Q: What surface does the binder cover on this target, a MarR family transcriptional regulator from Thermodesulfobacteriota?

Target sequence: MNERMNKLGAIILRVFNMAVQNEKKPRNFGISELLYPSEIHMVMLVGDNPGAHLSELARRAGITRGAVSQVVNKLEKKNLICKDYGPKNNLRMVPVLTEKGKAAYLAHEKYHEEINIDIYAYVREMSEDDFGVVYAFLRKIEKMGEKLK

Starting binder sequence: MDFNDPQFQKAFLAMLAFALKLFMKISLGGKITKKELKRFRRQLEYYGKKYPKYIPEEFVDEIIKNLEEFVER

Computed backbone of the complex, before any changes:
Amino acid sequence: MNERMNKLGAIILRVFNMAVQNEKKPRNFGISELLYPSEIHMVMLVGDNPGAHLSELARRAGITRGAVSQVVNKLEKKNLICKDYGPKNNLRMVPVLTEKGKAAYLAHEKYHEEINIDIYAYVREMSEDDFGVVYAFLRKIEKMGEKLK
Amino acid sequence: MDFNDPQFQKAFLAMLAFALKLFMKISLGGKITKKELKRFRRQLEYYGKKYPKYIPEEFVDEIIKNLEEFVER
């Protein structure tokens, strides 16, 4: 039992450490422009949450509104996002993907599918029982994270 | 330390959940606090002392060093 948890903890921490290292440099995420992972992740977050204002995106991301605004501003300078202030007020600015941003969103989805084809096949071929075990473990971690608030 | 100890299991899951929390902040352009980094280091050191084969001290130091770039001032 201790051996299994030690192996799981170690590999999760190795993946965590590699992912943190990858946050430090810009990459091609399926588009011609080089982006930091935080930048393409914000494109995905905006695209997945149409109509969400900065405070709502911040809440979903677990970061400050100021941090979201900084990344959105970088993306605006790269013409991936534009700011929609709506008809009445500019306190509820909504970041919206430009046509370039929508193209980046779709290209990144395809890039992600191609890179992860082996992982997707693995999950797709799991029995319901095996999938259930993996899902239940991740849910336990998620519930513990909610209690840490 | 007995892995069947409920307190140990809870602490282990809390460490993993905290790691995920920190990464989610960084992955979306956020910063982590000095207090969060100190807490995470203590969690990693606790497990590194118990299981040095899998979480050796140099691995803990590497993780913390990589996170320092994302700490708010």
């Amino acid at each position: 039992m201790n051996e299994r948890m030690n192996k799981l903890g170690a590999i999760i921490l190795r993946v965590f450490n590699m992912a943190v290292q990858n946050e430090k440099k810009p990459r091609n995420f399926g588009i011609s422009e080089l982006l930091y992972p935080s930048e393409i992740h914000m494109v995905m977050l905006v695209g997945d949450n149409p109509g969400a204002h900065l405070s709502e995106l911040a809440r979903r991301a677990g970061i400050t509104r100021g941090a979201v605004s900084q990344v959105v501003n970088k993306l605006e300078k790269k013409n991936l996002i534009c700011k929609d202030y709506g008809p009445k007020n500019n306190l509820r600015m909504v970041p919206v993907l430009t046509e370039k941003g929508k193209a980046a969103y779709l290209a990144h989805e395809k890039y992600h599918e191609e890179i992860n084809i082996d992982i997707y096949a693995y999950v797709r071929e799991m029995s319901e029982d095996d999938f259930g075990v993996v899902y239940a473990f991740l849910r336990k971690i998620e519930k513990m994270g909610e209690k840490l608030k | 330390m007995d892995f069947n100890d409920p307190q140990f299991q809870k602490a282990f899951l809390a460490m993993l959940a905290f790691a995920l929390k920190l990464f989610m902040k960084i992955s979306l352009g956020g910063k982590i606090t000095k207090k969060e980094l100190k807490r995470f280091r203590r969690q990693l050191e606790y497990y590194g002392k118990k299981y040095p084969k899998y979480i050796p001290e140099e691995f803990v130091d590497e993780i913390i060093k990589n996170l320092e770039e994302f700490v708010e001032r």

A: The 73-residue minibinder lies along the target's N-terminal helix, reaching patches around target H41 and M144. All structures and binding effects here are computed, not measured.

Q: Would a candidate with the binder mutation S27A beat the starting design?

A: Probably not; it is predicted to fall short. This first-helix residue hydrogen-bonds to target H41 through its backbone, and alanine keeps that bond, so the contacts leave the decline unexplained.

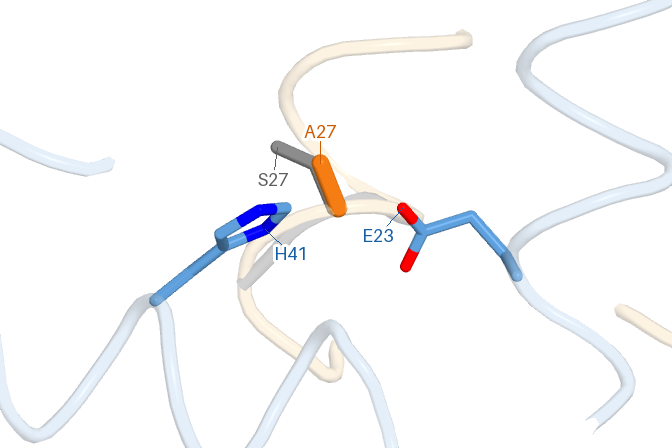
S27A beside target E23 and H41, with the old side chain gray, the new one orange and target residues blue. Each close-up shows one of several predicted models, with close polar atoms joined by dashes; the discussion ignores those that don't recur across predictions.

Q: What is the predicted consequence of R39H with I63E?

A: Decline, and a large one, with no reliable placement on the target. Binder R39, in the second helix, only grazes target L148, while binder I63, in the third, meets target F16 and N17. A charge beside that aromatic ring may be costly, though the mutations aren't separated.

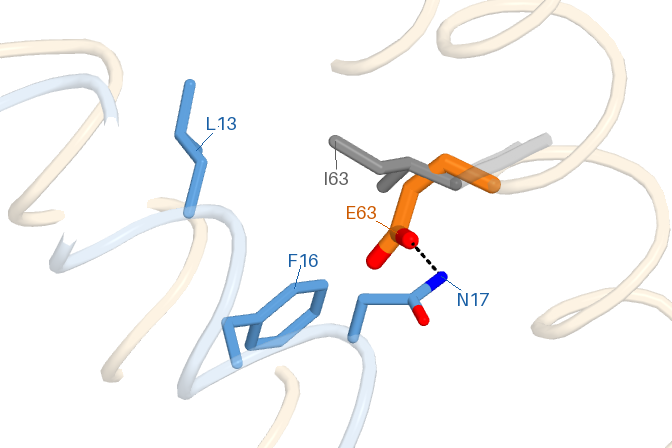
I63E with target L13, F16 and N17.

Q: What do F12L and Y54N do to affinity?

A: They leave predicted affinity about the same. In the first helix, leucine keeps target M5 but loses G9. Loop residue 54 trades contacts with target E3 and K7 for a hydrogen bond to N6, and binder M15 gains target L13. The baseline, the best design so far, stays unchanged.

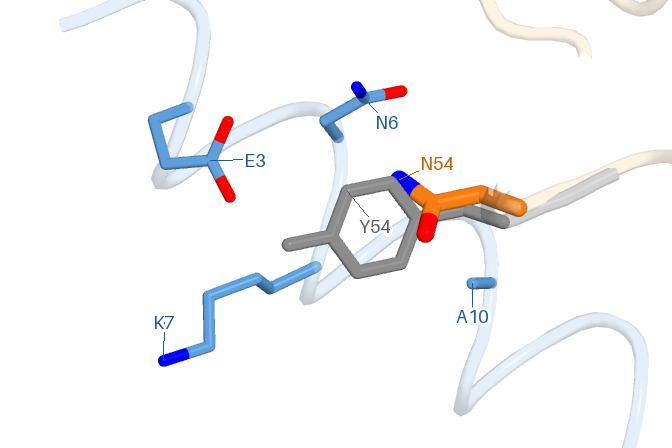
Y54N with target E3, N6, K7 and A10.

Q: Does binding survive F40M and L67T intact?

A: No, it is predicted to weaken greatly, and the complex becomes uncertain. Binder F40 and L67, from the second and third helices, both rest against target F16, and L67 also meets V20. Losing a ring and a leucine plausibly leaves this greasy patch poorly covered.

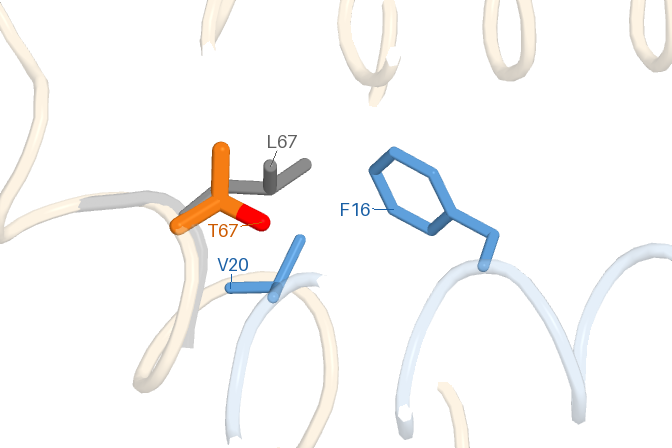
L67T with target F16 and V20.

Q: Would F12Y with F23Y outdo the baseline?

A: Most likely, yes, by the prediction. Binder Y12 keeps target M5 and G9. Y23, also in the first helix, keeps F16 and A19, loses V20 and hydrogen-bonds to E23. Tyrosine seems suited to this boundary between greasy and charged surface, though neither mutation earns sole credit. Elsewhere, binder D2 gains a hydrogen bond to target N2, and binder E69 loses its salt bridge to target K24. Both tyrosines carry forward.

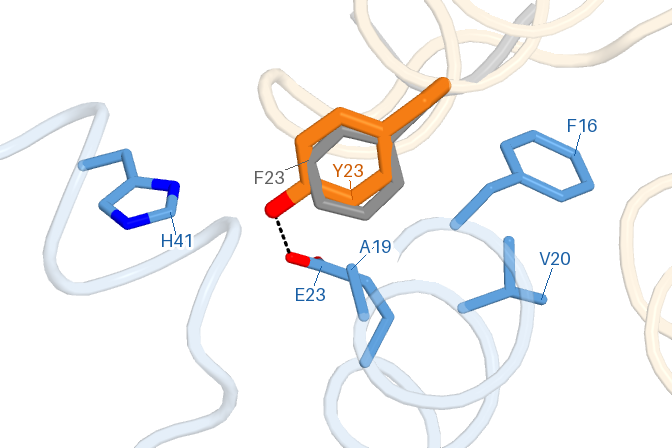
F23Y with target F16, A19, V20, E23 and H41.

Q: How would you sum up L22W, R39V and E69Q together?

A: A steep predicted decline. Binder positions 22 and 39 lose faint contacts with target F16 and L148, respectively, while Q69 still meets target K24. Binder D2 and F3 also lose their hydrogen bonds to target N2. These changes don't identify which mutation is responsible.

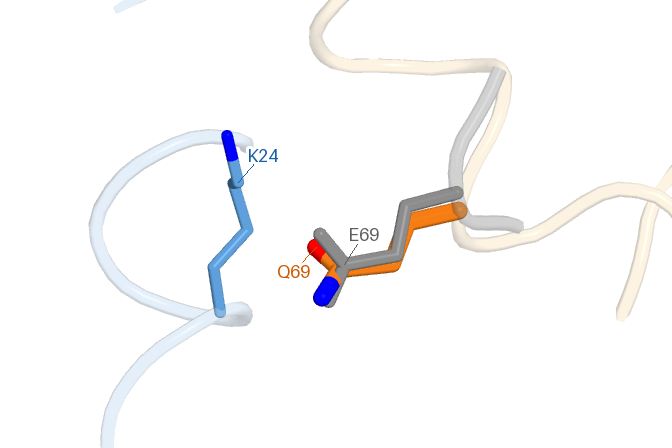
E69Q with target K24.

Q: What does G30A do to affinity?

A: It raises predicted affinity. In the loop after the first helix, glycine merely brushes target I63 and A67, whereas alanine settles against that isoleucine. The added methyl probably supplies a snug nonpolar contact. A30 joins the baseline.

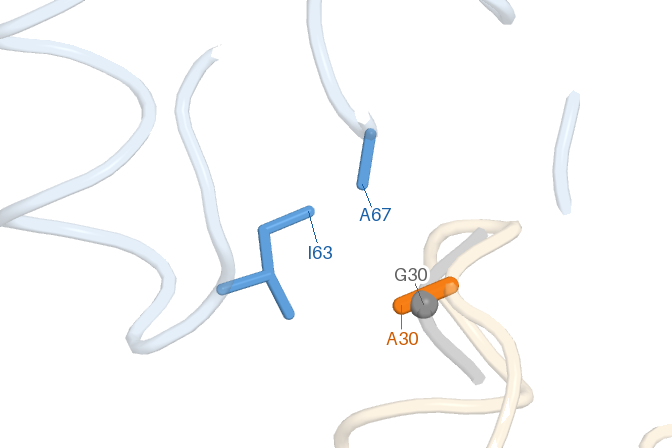
G30A with target I63 and A67.

Q: Does binding hold up under M24G, L28M and E62S?

A: Yes, and it is predicted to improve. Near the first helix's end, binder L28 meets target H41 and A61; the longer, flexible methionine also reaches M42, L45 and I63. Binder G24 now skims target A61, and S62 preserves the hydrogen bond to target N17. Fuller pocket filling is a plausible reason, but the gain belongs to the set, and all carry forward.

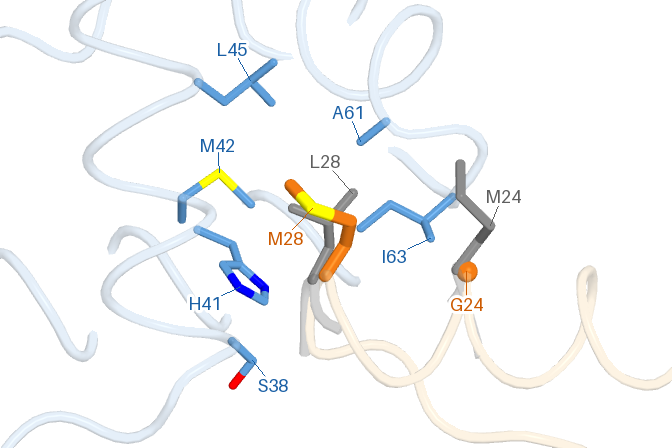
L28M and M24G with target S38, H41, M42, L45, A61 and I63.

Q: Would F3H, L16D and L67E together bind better than the baseline?

A: Probably not; they are predicted to fall far short, with no dependable binding arrangement. In the baseline, binder F3 meets target N2 and M5, L16 meets G9, I12 and L13, and L67 meets F16 and V20. Burying acids against such nonpolar surface is likely unfavorable.

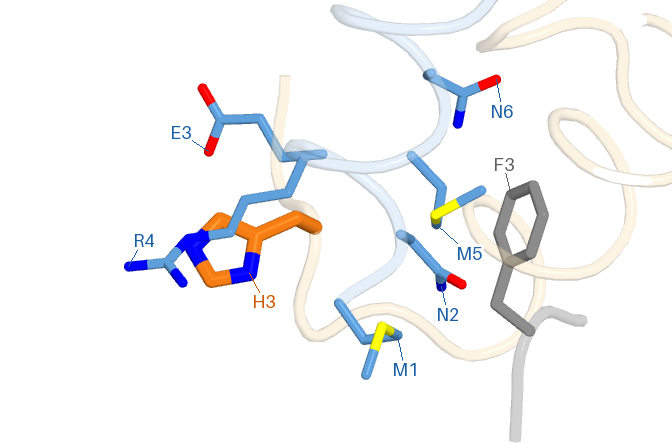
F3H, laid onto the earlier design's pose, with target M1, N2, E3, R4, M5 and N6.

Q: What change is predicted for Y54I?

A: None, essentially. Isoleucine keeps target N6 but loses K7 and A10, while binder Y12 gains hydrogen bonds to the target backbone and L16 shifts toward target I141. As with the earlier asparagine, this loop seems to manage without its ring. The baseline keeps tyrosine.

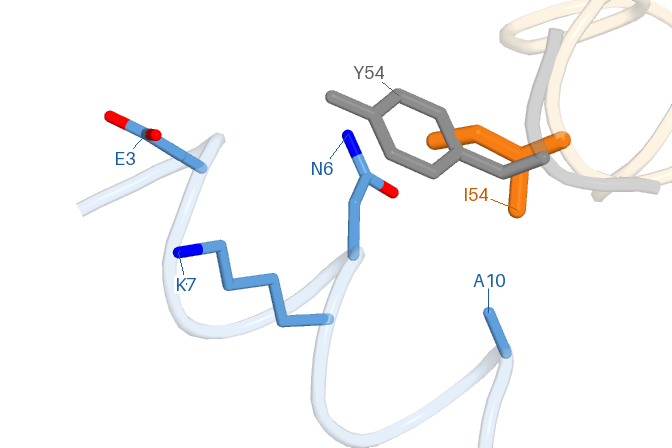
Y54I with target E3, N6, K7 and A10.

Q: How does E69A affect affinity?

A: It leaves predicted affinity roughly alone. Alanine in the binder's tail still touches target K24, though some contacts elsewhere drop away. The baseline already lacks the salt bridge, which may be why the charge is dispensable. The mutation isn't kept.

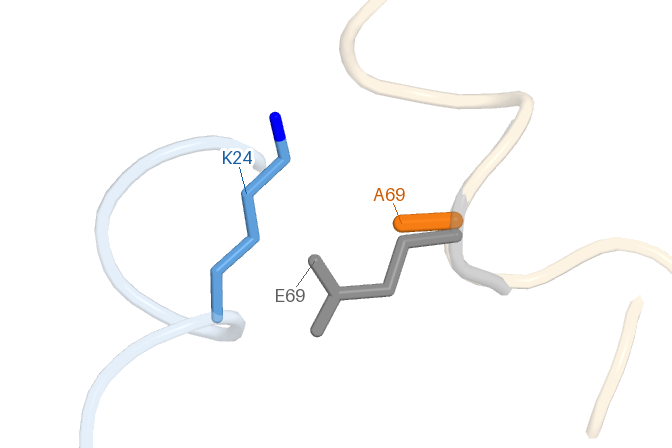
E69A with target K24.

Q: Does binding come through M28Q intact?

A: No, it weakens sharply in the prediction. Glutamine retains target A61 and I63 but loses H41, M42 and L45. It is about as long as methionine, so its polar amide is the likely mismatch in this largely hydrophobic pocket.

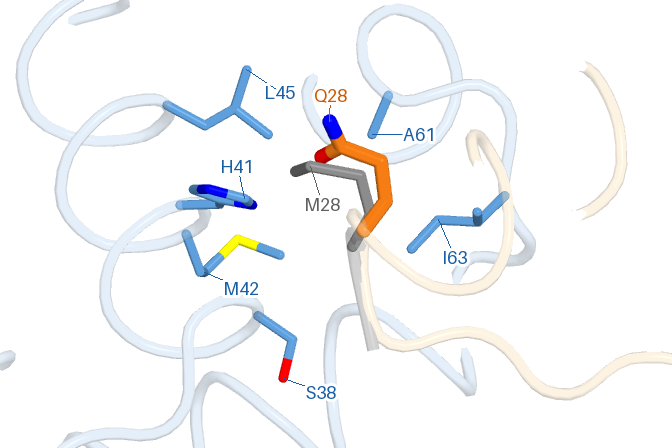
M28Q with target S38, H41, M42, L45, A61 and I63.

Q: Would D2N, Y51N and F70N together beat the baseline?

A: Probably not; the prediction puts them behind. Binder residue 2 lets go of target N2, while residue 51 hydrogen-bonds to target N6. In the tail, F70 lies across target V20, E23 and K24, but asparagine hardly reaches V20. That lost cover could explain the decline.

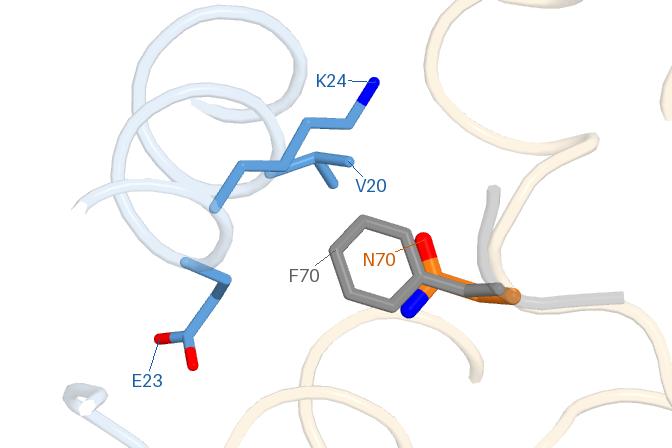
F70N with target V20, E23 and K24.

Q: What is the predicted consequence of Y51N alone?

A: None to speak of, so the baseline stands. The loop asparagine touches and hydrogen-bonds to target N6, and binder Y54 regains target E3. This points toward D2N, F70N or the combination as the source of the previous decline.

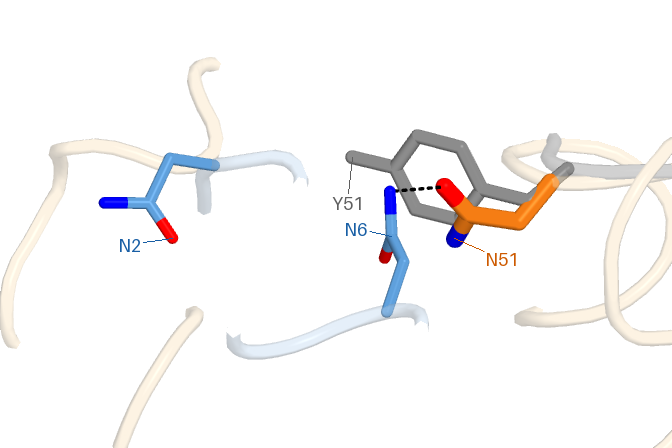
Y51N with target N2 and N6.

Q: What does Y51L do to affinity?

A: Predicted affinity stays about level, and the baseline is unchanged. Leucine rests against target N6 as tyrosine does. With aromatic, polar and aliphatic residues faring alike, this position appears permissive.

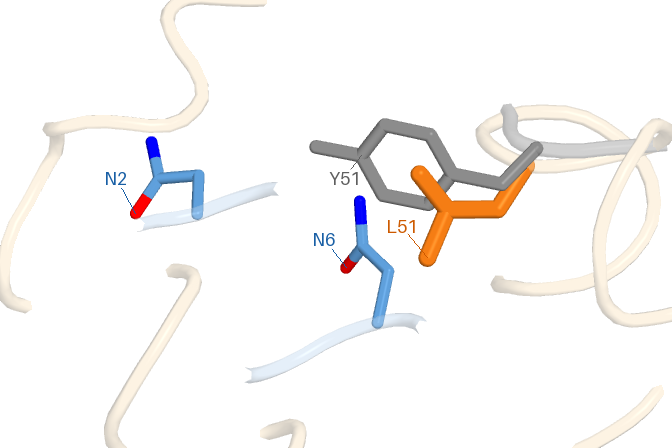
Y51L with target N2 and N6.

Q: Does binding withstand M15S, Y23H and F59D?

A: No, it is predicted to weaken greatly. Binder H23 keeps the hydrogen bond to target E23 and contacts with F16 and A19. Position 15 loses a faint touch on target L13, and position 59, in the third helix, loses both L13 and R14. Stripping nonpolar cover from L13 may be the cause, though no mutation is isolated.

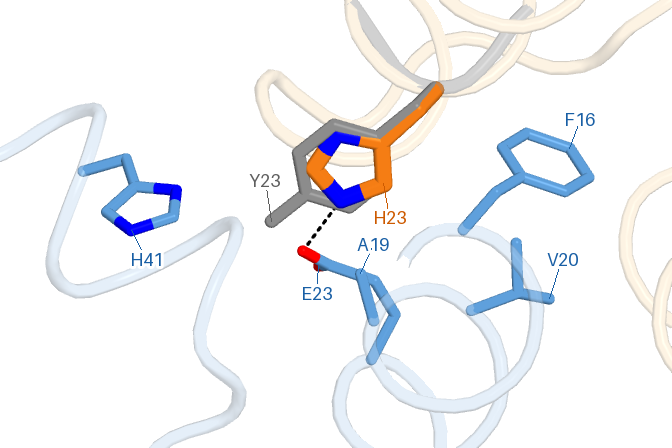
Y23H with target F16, A19, V20, E23 and H41.

Q: Which design comes out best overall?

A: The one carrying F12Y, F23Y, M24G, L28M, G30A and E62S. It is predicted to bind far better than the start, with a confidently modelled interface.

Final sequence: MDFNDPQFQKAYLAMLAFALKLYGKISMGAKITKKELKRFRRQLEYYGKKYPKYIPEEFVDSIIKNLEEFVER

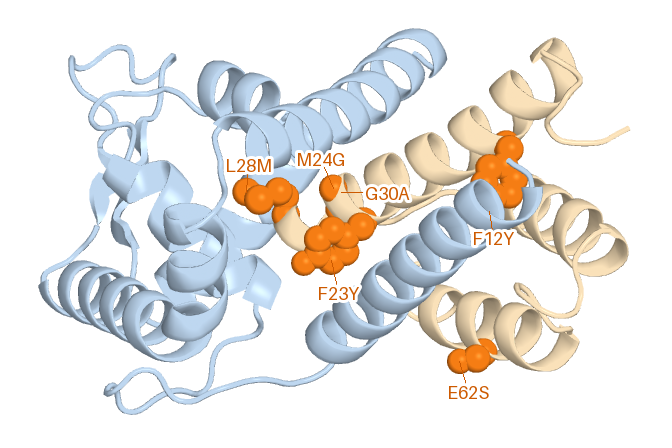
The final complex, with the target pale blue, the binder pale orange and side chains that differ from the start as orange spheres.

Q: What does this target want from a binder?

A: The predictions favor nonpolar cover along target L13, F16 and V20, supplied by binder L16, F40, F59, L67 and F70, although that evidence comes from combined mutations. They favor tyrosines at binder 12 and 23 as a pair, the latter hydrogen-bonding to target E23, while binder S62 and N66 offer polar partners to target N17.

The clearest single-position preferences are methionine over glutamine at binder 28, in the pocket around target M42 and L45, alanine over glycine at 30, and serine over alanine at 27. Binder positions 51, 54 and 69 look tolerant. The predictions argue against a polar amide in that pocket, and against acids or small polar residues replacing the hydrophobic cover on the target's N-terminal helix.